# Remodelling a nanobody interface on a DUF4240 domain-containing protein

The target is a DUF4240 domain-containing protein, which may be one domain of the sequence shown: MNTHQFWQLIEAARHQAPDPDDGGDVVRRATSRLAAHPAEEIVATEQVLWDLMADSYGDPLWAAAYVINGGCSDDGFDYFRGWLIAQGREAFERVTADPDALAELPVVRTAAAVGSPLECEEMLTVAWDAHFIATGAPSLTMPPPSGTPSRTPTGTSGSTIAVKWRGGCPA

The starting nanobody (VHH), numbered sequentially from its first residue: QVQLQESGGGLVQAGGSLRLSCAASGNLKSFPRPGWYRQAPGKEREFVAGITLDFTLSADSVKGRFTISRDNAKNTVYLQMNSLKPEDTAVYYCAAAEGYRSAEYWGQGTQVTVSS

Modelled complex:
Amino acid sequence: MNTHQFWQLIEAARHQAPDPDDGGDVVRRATSRLAAHPAEEIVATEQVLWDLMADSYGDPLWAAAYVINGGCSDDGFDYFRGWLIAQGREAFERVTADPDALAELPVVRTAAAVGSPLECEEMLTVAWDAHFIATGAPSLTMPPPSGTPSRTPTGTSGSTIAVKWRGGCPA
Amino acid sequence: QVQLQESGGGLVQAGGSLRLSCAASGNLKSFPRPGWYRQAPGKEREFVAGITLDFTLSADSVKGRFTISRDNAKNTVYLQMNSLKPEDTAVYYCAAAEGYRSAEYWGQGTQVTVSS
């Protein structure tokens, strides 16, 4: 599955979701739809996911996540970007280019007002969960795609570089 | 850090039932991809049953006899084992996995012995 097909999957999942602003509702539908694909396409989706995670990594967006969620660790920022992917291609690209666009989203204003963090950890495992469902795999973890190097130093899955946080707040 | 603790193992007659429990402690917030595995003497560890999101899976050898479930409020996962056979005799391990960090967590195991 390529990046374009992945966004089509997410948009279909959003249309099916009871609450498309809830990352959990979206990812449950996306996982079910992805699990209907051949196993090799599911495995290829892992690379697409981590490319999107890398594309959305940046201090301005991390600072926005920190403000919205009332604090944001390394893991919290991963989960926030998982939620952002669940919002679909248009929102993802707009917010990644300009984090101030988050203020235009009603779901962000609601979450900030009630103190409910915007996080979707399950998006980070969408390919693993789909692969488990499709194959009944005996492994706890999906094997990484052959020959794929680690993408980021932020502690995302498959990193070969440990990056210690140097202290202080983003931005 | 994360600790998984199995309980409920023991000796049971063939055709009987047991319920295994696995409680998670530490900073494992939502018990990701909980599963049960077993290892019989002289055999490799094999998958028994698992949960991902709200989907459940079980090995063909136990399908219809074993049921996995979870209680998120107690951070606990269960394996209900019915219609037990002598070939179900094994050490049963509880496990969880965080795929994005390639992290696996394993319990110490609990012995299940099914006598004929």
């Amino acid at each position: 599955m390529n990046t374009h097909q992945f966004w089509q999957l997410i948009e279909a999942a959003r249309h099916q979701a009871p609450d498309p602003d809830d990352g959990g509702d979206v990812v449950r539908r996306a996982t079910s739809r992805l699990a209907a694909h051949p196993a090799e396409e599911i495995v290829a989706t892992e690379q697409v996911l981590w490319d999107l995670m890398a594309d959305s990594y940046g201090d301005p967006l991390w600072a926005a996540a920190y403000v919205i969620n009332g604090g944001c660790s390394d893991d919290g920022f991963d989960y926030f970007r998982g939620w952002l992917i669940a919002q679909g291609r248009e929102a993802f690209e707009r917010v990644t280019a300009d984090p101030d666009a988050l203020a235009e989203l009603p779901v962000v204003r609601t979450a900030a007002a009630v103190g409910s963090p915007l996080e979707c950890e399950e998006m980070l495992t969408v390919a693993w969960d789909a692969h488990f469902i499709a194959t009944g795999a005996p492994s706890l973890t999906m094997p990484p795609p052959s020959g794929t190097p680690s993408r980021t130093p932020t502690g995302t899955s498959g990193s070969t570089i440990a990056v210690k946080w140097r202290g202080g707040c983003p931005a | 850090q994360v600790q998984l603790q199995e309980s409920g193992g023991g000796l049971v007659q063939a055709g009987g039932s047991l319920r295994l429990s696995c409680a998670a402690s530490g900073n494992l917030k939502s018990f990701p991809r909980p599963g049960w595995y077993r290892q019989a003497p002289g055999k490799e560890r094999e998958f028994v049953a698992g949960i991902t999101l709200d989907f459940t899976l079980s090995a063909d050898s136990v399908k219809g006899r074993f049921t996995i479930s979870r209680d998120n409020a107690k951070n606990t996962v269960y394996l209900q084992m019915n219609s037990l056979k002598p070939e179900d005799t094994a050490v049963y391990y509880c496990a969880a996995a965080e795929g994005y960090r390639s992290a696996e967590y394993w319990g110490q195991g609990t012995q299940v012995t099914v006598s004929s």

All structures and binding effects described here are computed predictions; none has been measured.

## CDR1 and CDR3 beside the Thr125–Asp129 stretch

The first mutant carries Arg33Met + Tyr100Phe, one mutation in CDR1 and one in CDR3. Its predicted affinity is lower than that of the starting design, which stays the reference. There, Arg33 rests against the target's Thr125 and forms a salt bridge with Asp129, while Tyr100 lies among Trp50, Tyr79, Leu124 and Thr125 and hydrogen-bonds to Tyr79. Neither replacement is placed reliably by the model. Methionine lacks arginine's charge and phenylalanine lacks tyrosine's hydroxyl, so lost polar contacts probably matter, though the pair cannot be separated.

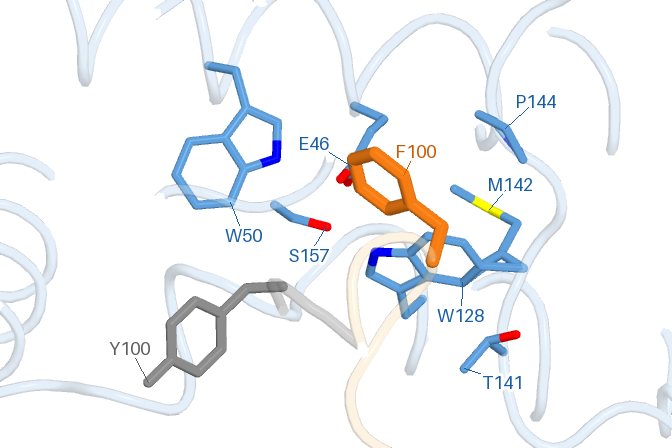
Tyr100Phe laid onto the earlier design's pose, with the old side chain gray, the new one orange and target residues, including Trp50 and Trp128, blue. Dashes in these pictures mark polar contacts in a single prediction; some don't hold up in repeat predictions, and the text doesn't count them.

## The CDR2 loop

The next mutant combines Pro32Ser in CDR1 with Phe55Leu in CDR2. The modelled interaction becomes much stronger, and both mutations enter the reference. Position 32 has no lasting target contact before or after. Phe55 is packed against the target's Ser32 and Ile133, whereas Leu55 only grazes them. The binder also resettles: Arg33 now reaches Phe132, and Tyr100 trades its hydrogen bond to Tyr79 for one to Asp78 while leaving Thr125. The local contacts do not explain so large a gain; the smaller side chain at 55 may allow the new pose, but the two mutations are not isolated.

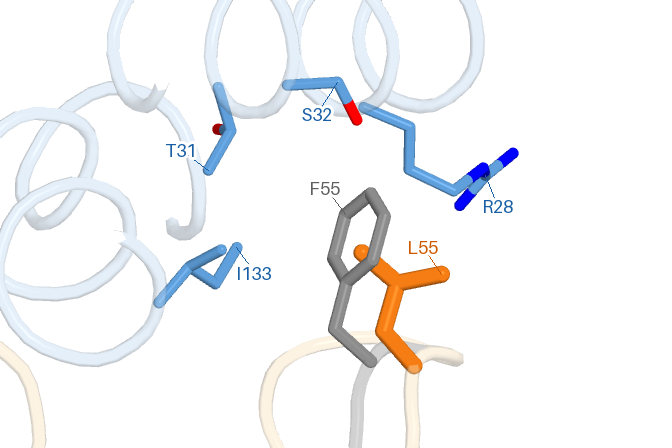
Phe55Leu beside the target's Arg28, Thr31, Ser32 and Ile133.

Leu55Trp + Ala95Val + Ser102Asp changes CDR2 and two CDR3 positions. Predicted affinity is lower, and the reference stands. Trp55 does pack against the target's Ser32 and Ile133, but Val95 loses a light touch on Leu140, and Asp102 keeps only its slight contact with Trp128, not the one with Thr141. After a change of pose, Phe47 gains Pro138 while Arg33 loses Phe132. A bulky aromatic at 55 may win local contact at the expense of the overall fit, although any of the three mutations could contribute.

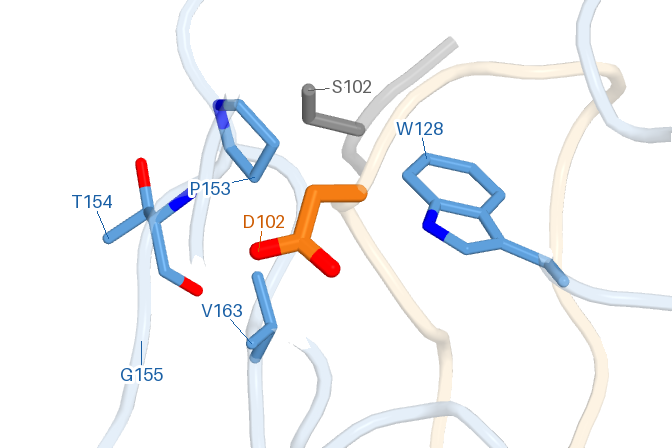
Ser102Asp, with the old binder laid onto the new pose, near the target's Trp128, Pro153 and Thr154.

## Positions 100 and 33

Tyr100Ile is a single mutation in CDR3. The modelled interaction is much weaker, so tyrosine remains in the reference. Tyr100 sits against the target's Trp50 and Leu124 and hydrogen-bonds to Asp78; Ile100 has no reliable placement. Isoleucine's side chain cannot hydrogen-bond, which likely leaves this partly acidic surface poorly matched.

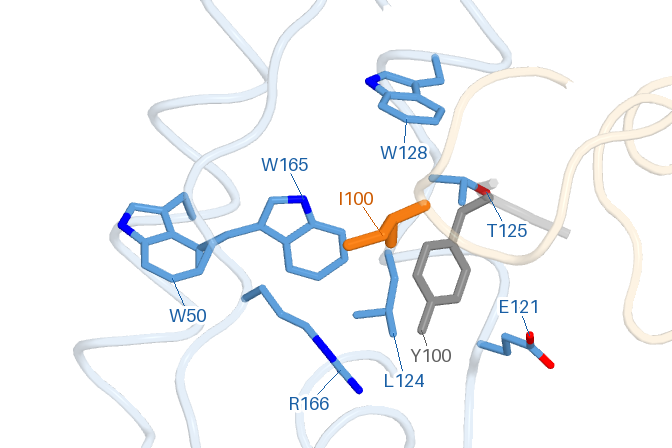
Tyr100Ile near the target's Trp50, Leu124, Thr125 and Trp128.

Arg33Asn + Ala95Ile returns to CDR1 and CDR3 together. Predicted affinity drops sharply, and neither mutation is kept. In the reference, Arg33 packs against the target's Trp128 and Phe132, pairs with Asp129 and hydrogen-bonds to the backbone of Leu140, while Ala95 has only a slight touch on Leu140. The model places neither new side chain with confidence. Asparagine is shorter and uncharged, so it probably cannot replace arginine's salt bridge, but the share due to Ala95Ile is unknown.

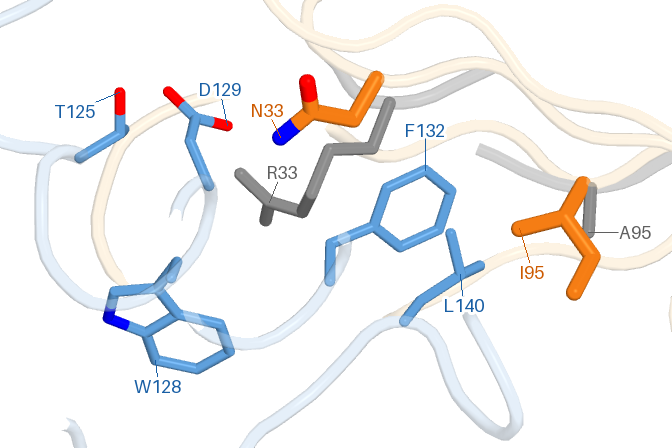
Arg33Asn and Ala95Ile laid onto the earlier design's pose, near the target's Trp128, Asp129, Phe132 and Leu140.

Tyr100Arg + Arg101Gly + Ala103Leu alters three CDR3 positions. Predicted affinity is higher, and all three mutations join the reference. Arg100 keeps contact with the target's Trp50 and adds Thr125 and Trp128, while giving up Leu124 and the hydrogen bond to Asp78. Gly101 lightly meets Trp128, Leu140 and Thr141; Leu103 makes no lasting contact. As the pose adjusts, Thr52 packs against Asp129 and Leu55 against Thr31 and Ser32, but Asp54 loses its salt bridge with Arg28 and Leu57 loses Phe132. Arginine's positive charge plausibly suits the acidic residues around this site, though the trio shares the credit.

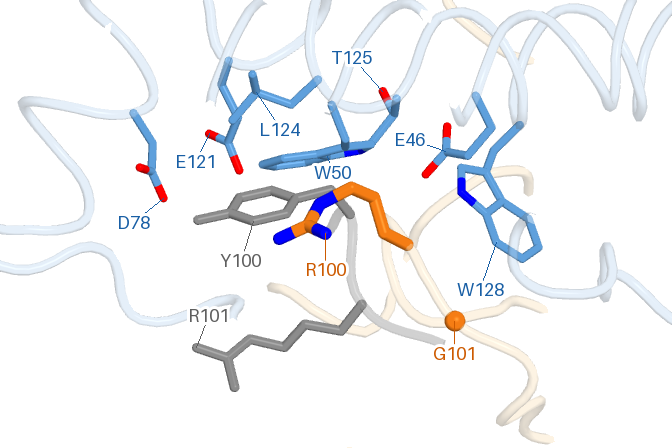
Tyr100Arg and Arg101Gly near the target's Glu46, Trp50, Asp78 and Trp128.

## CDR2 positions 53 to 58

Leu57Thr is a single mutation towards the end of CDR2. The modelled interaction gets stronger, and Thr57 is carried forward. Both side chains pack against the target's Ile133, but threonine also hydrogen-bonds to that residue's backbone. Elsewhere, Arg33 gains a hydrogen bond to the backbone of Pro138, and Glu104 packs against the same proline. Threonine's hydroxyl offers a likely reason: it adds a polar contact without sacrificing the packing.

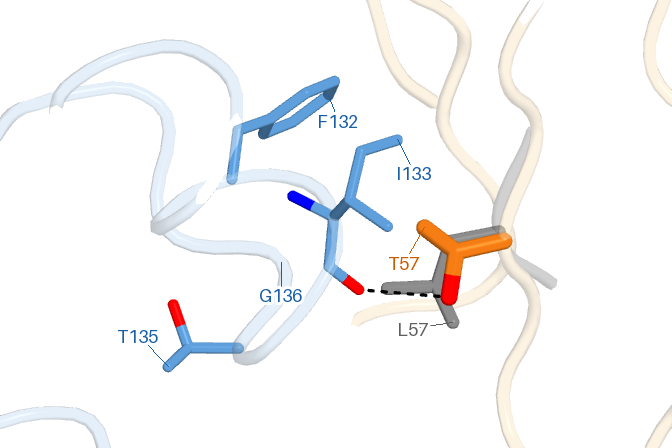
Leu57Thr near the target's Phe132, Ile133 and Gly136.

Leu53Arg + Asp54Leu + Ser58Tyr changes three CDR2 positions. Predicted affinity is lower, and the reference is unchanged. Leu53 rests against the target's Arg28, Thr31 and Glu122; Arg53 instead forms salt bridges with Glu121 and Glu122, packing only against the latter. Leu54 loses aspartate's salt bridge with Arg28, though it packs against Val27, Arg28 and Glu122 and its backbone hydrogen-bonds to Arg28. Position 58 stays out of contact. The pose moves, and Thr52 loses its hydrogen bond to Asp129. The new charge pairs apparently do not repay the contacts given up, but the mutations remain entangled.

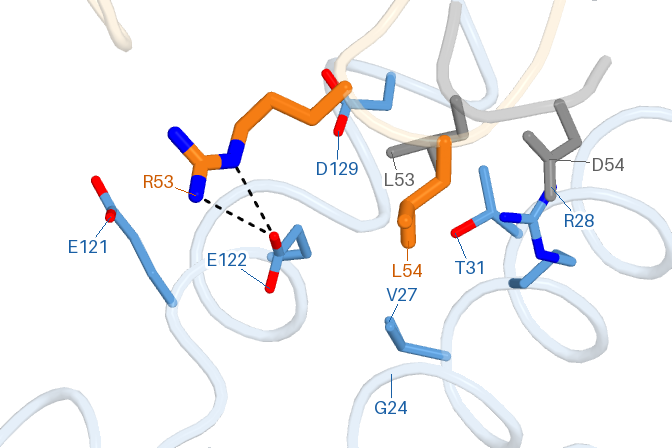
Leu53Arg and Asp54Leu near the target's Val27, Arg28, Glu121 and Glu122.

Leu53Arg alone comes next. The modelled interaction is again weaker than the reference's, so leucine stays. Arg53 forms salt bridges with the target's Glu122 and Asp129, hydrogen-bonds to Thr125 and packs against Glu122, yet Leu53's contacts with Arg28 and Thr31 disappear. Tyr37 and Ala97 even gain packing, against Pro138 and Ser139. The contact list alone does not explain the loss; one possibility is that drawing a charged side chain out of water costs more than these bonds return.

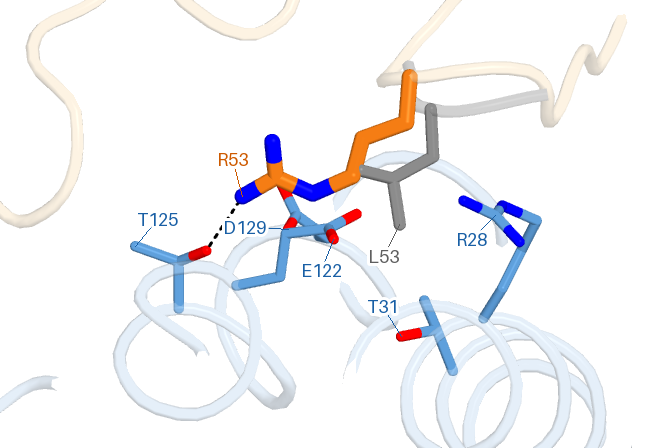
Leu53Arg near the target's Arg28, Thr31, Glu122 and Asp129.

## CDR3 position 102 and CDR1 position 33

Ser102Pro is a single CDR3 mutation. Predicted affinity is essentially unchanged, and serine is retained for now. Ser102 grazes the target's Ser139, whereas Pro102 packs against Trp128. Around it, Tyr37 and Leu103 gain packing against Pro138, and Leu103 also forms a backbone-to-backbone hydrogen bond with it. In return, Arg33 loses its hydrogen bond to Pro138's backbone, Arg100 loses Leu124 and Glu104 loses Pro138. These gains and losses may roughly cancel.

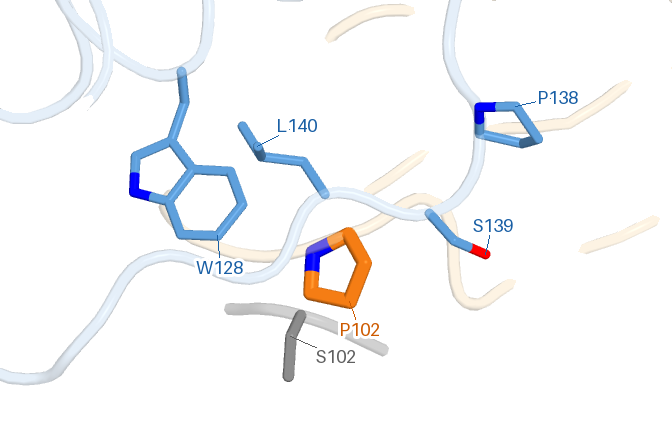
Ser102Pro near the target's Trp128, Pro138 and Ser139.

Arg33Val tests CDR1 on its own. The modelled interaction is much weaker, and arginine stays in the reference. Arg33 packs against the target's Trp128, Asp129 and Phe132, with a salt bridge to Asp129 and a hydrogen bond to the backbone of Pro138. Val33 has no lasting contact at all. The binder shifts, Leu103 gains Pro138, and Glu104 loses both Pro138 and a hydrogen bond to Ser139. Valine is probably too short, and without charge, to take over arginine's role.

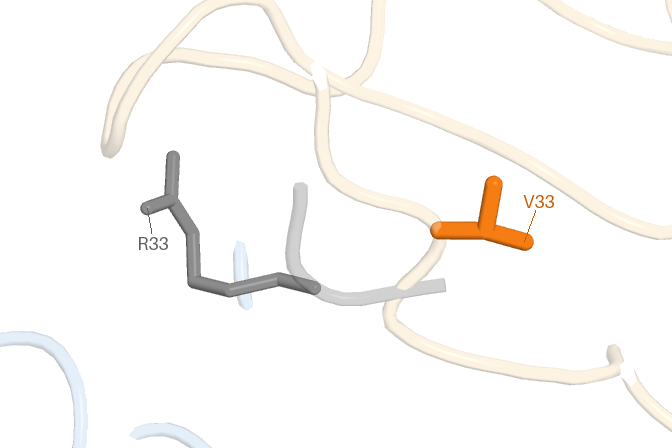
Arg33Val, with the old binder laid onto the new pose and no target residue close enough to be drawn.

Arg33Phe puts an aromatic ring at the same position. Predicted affinity is much lower here too, and the reference keeps Arg33. Phe33 retains packing against the target's Trp128 and Phe132 and adds Pro138, but the salt bridge with Asp129 is gone. The pose moves: Leu103 gains Pro138, Arg100 loses Leu124, and Glu104 loses Pro138 and Ser139. Since much of the packing survives, the missing positive charge is the likeliest cause.

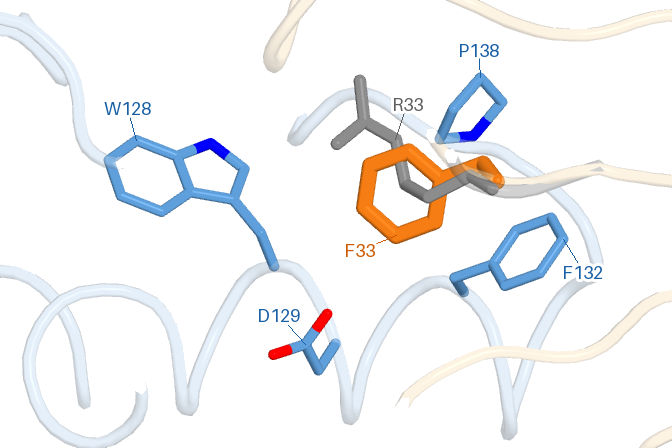
Arg33Phe, with the old binder laid onto the new pose, near the target's Trp128, Asp129, Phe132 and Pro138.

## The outer parts of the three loops

Pro34Met + Ser102Pro pairs a CDR1 mutation with one in CDR3. Predicted affinity is higher, and both enter the reference. Residue 34 merely grazes the target's Phe132 before and after, while Pro102 now packs against Ser139. With a new pose, Lys29 forms a salt bridge with Glu121, and the binder's Phe31 packs against Glu121 and Glu122. Arg33 loses its hydrogen bond to Pro138's backbone, and Arg100 loses Leu124 and Thr125. Lysine's charge suits the acidic pair it approaches. Because Ser102Pro alone changes little, the gain seems to need Pro34Met, alone or in combination.

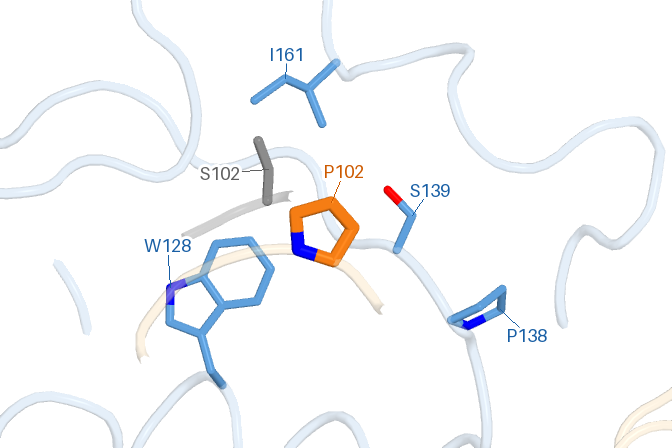
Ser102Pro, with the old binder laid onto the new pose, near the target's Trp128, Pro138 and Ser139.

Asp54Glu lengthens an acidic side chain in CDR2. The modelled interaction is about as strong as before, and aspartate is kept. Asp54 packs against the target's Arg28 and forms a salt bridge with it; Glu54 only brushes past. The charge is the same, yet the pairing is lost at little cost, suggesting that this exposed contact contributes modestly.

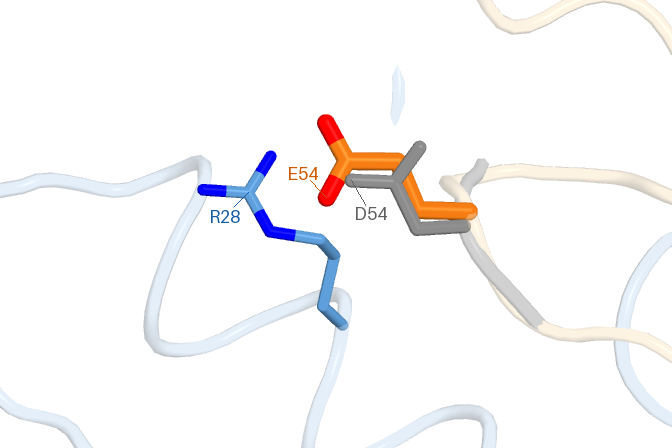
Asp54Glu beside the target's Arg28.

Lys29Ser + Leu53Arg + Pro102Glu touches all three loops. Predicted affinity is lower, and none of the mutations is retained. Ser29 loses lysine's contact and salt bridge with the target's Glu121. Arg53 keeps Glu122 but loses Thr31. Glu102 stays against Ser139 and adds a salt bridge with Arg151. In the altered pose, Arg100 regains Leu124, while Phe31 leaves Glu121 and Glu122 and Thr52 loses its hydrogen bond to Asp129. The new salt bridge apparently cannot offset the combined losses, whose individual weights are unknown.

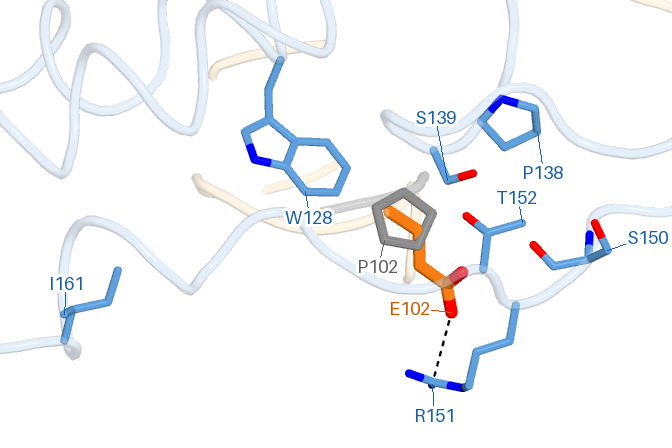
Pro102Glu near the target's Ser139, Arg151 and Trp128.

Arg33Leu + Pro102Ile + Leu103Ile spans CDR1 and CDR3. The modelled interaction is much weaker, and the reference stands. Leu33 keeps only the target's Phe132, losing Trp128 and the salt bridge with Asp129. Ile102 lightly touches Trp128, Ser139 and Leu140, and Ile103 loses both its packing and its backbone hydrogen bond with Pro138. Asp54 also loses its salt bridge with Arg28, and Arg100 leaves Trp50. Removing the charge at 33 is a likely contributor, as the single mutants suggest, but not necessarily the only one.

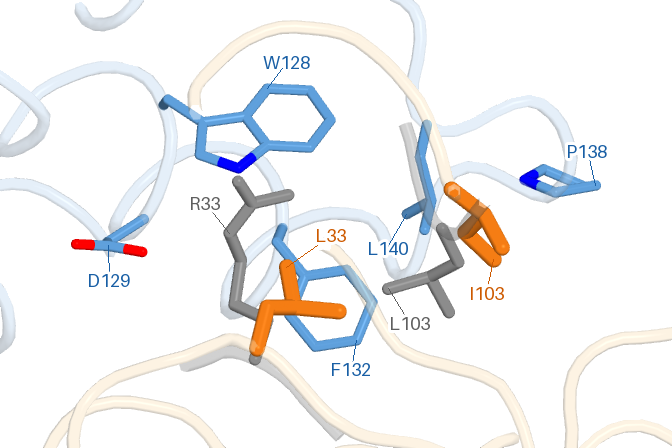
Arg33Leu and Leu103Ile near the target's Trp128, Asp129, Phe132 and Pro138.

## Glycines at positions 35, 50 and 101

Gly50Ser + Gly101Pro replaces one glycine in CDR2 and one in CDR3. Predicted affinity is much lower, and both glycines remain. Ser50 packs against the target's Phe132, where Gly50 only grazes it; residue 101 still brushes Trp128. Arg33 gains a hydrogen bond to Leu140's backbone, Ala97 gains Leu140 and Pro102 gains Thr141. Against that, Tyr37 and Thr57 lose hydrogen bonds to the backbones of Gly136 and Ile133, and Leu55 loses Thr31. Added bulk may disturb the close fit, but the contacts do not fully explain the size of the drop.

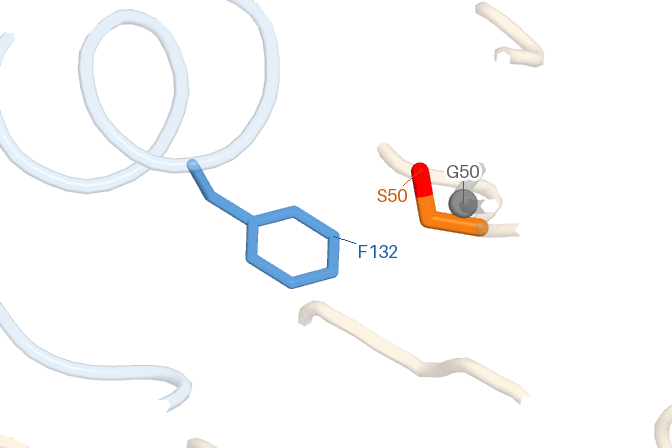
Gly50Ser beside the target's Phe132.

Gly35Ala + Gly101Phe changes CDR1 and CDR3. The modelled interaction is weaker, and the reference is kept. Ala35 packs against the target's Phe132 instead of grazing it, and Phe101 lightly touches Trp128 and Pro138. Meanwhile Tyr37 loses its packing against Pro138, Pro102 leaves Ser139, and Leu103 loses its backbone hydrogen bond with Pro138. The extra size probably pushes neighbouring contacts apart, though which mutation does so is unresolved.

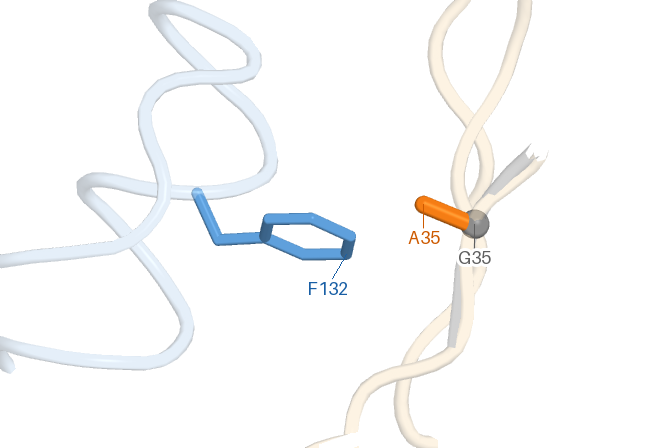
Gly35Ala, with the old binder laid onto the new pose, beside the target's Phe132.

## The resulting interface

The best design is the reference left by Pro34Met + Ser102Pro, and its predicted affinity is much higher than the starting design's: QVQLQESGGGLVQAGGSLRLSCAASGNLKSFSRMGWYRQAPGKEREFVAGITLDLTTSADSVKGRFTISRDNAKNTVYLQMNSLKPEDTAVYYCAAAEGRGPLEYWGQGTQVTVSS

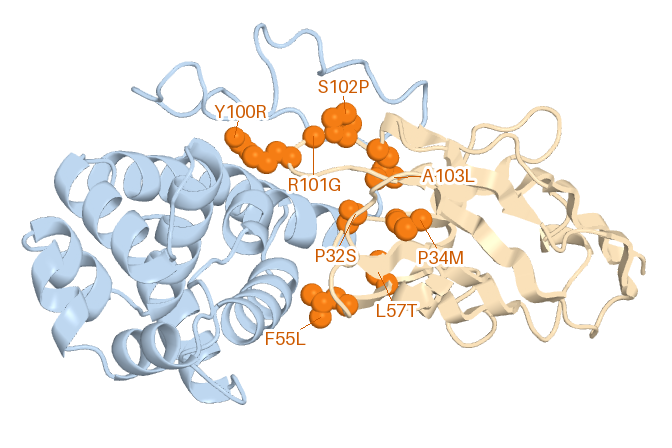
The whole final complex, with the target pale blue, the binder pale orange and the side chains that differ from the start shown as orange spheres.

## What this target wants from a binder

The predictions favor a positively charged anchor at position 33. Arginine there meets the target's Asp129 and packs beside Trp128 and Phe132; valine and phenylalanine each fail alone, and the other uncharged replacements fare no better in combination. At position 100, they favor a side chain that offers both reach and polarity: arginine, which in the final model pairs with Glu46 and lies against Trp50 and Trp128, arrives with a gain shared by two other mutations, while isoleucine alone is poor.

In CDR2, threonine at 57 suits Ile133 by combining packing with a hydrogen bond. Leucine at 53 is preferred to arginine, despite the nearby acids. Leucine at 55 appears preferable to larger aromatics, though only combined mutants support this. Position 54 tolerates either acid.

Around the edge, Lys29 finds a suitable partner in Glu121, and Pro102 and Leu103 fit the Pro138–Ser139 loop, but their separate contributions are unsettled. The predictions advise against uncharged residues at 33, and urge caution in filling the glycine positions 35, 50 and 101. Above all, a new salt bridge or more contact does not ensure stronger predicted binding if it disturbs the contacts around it.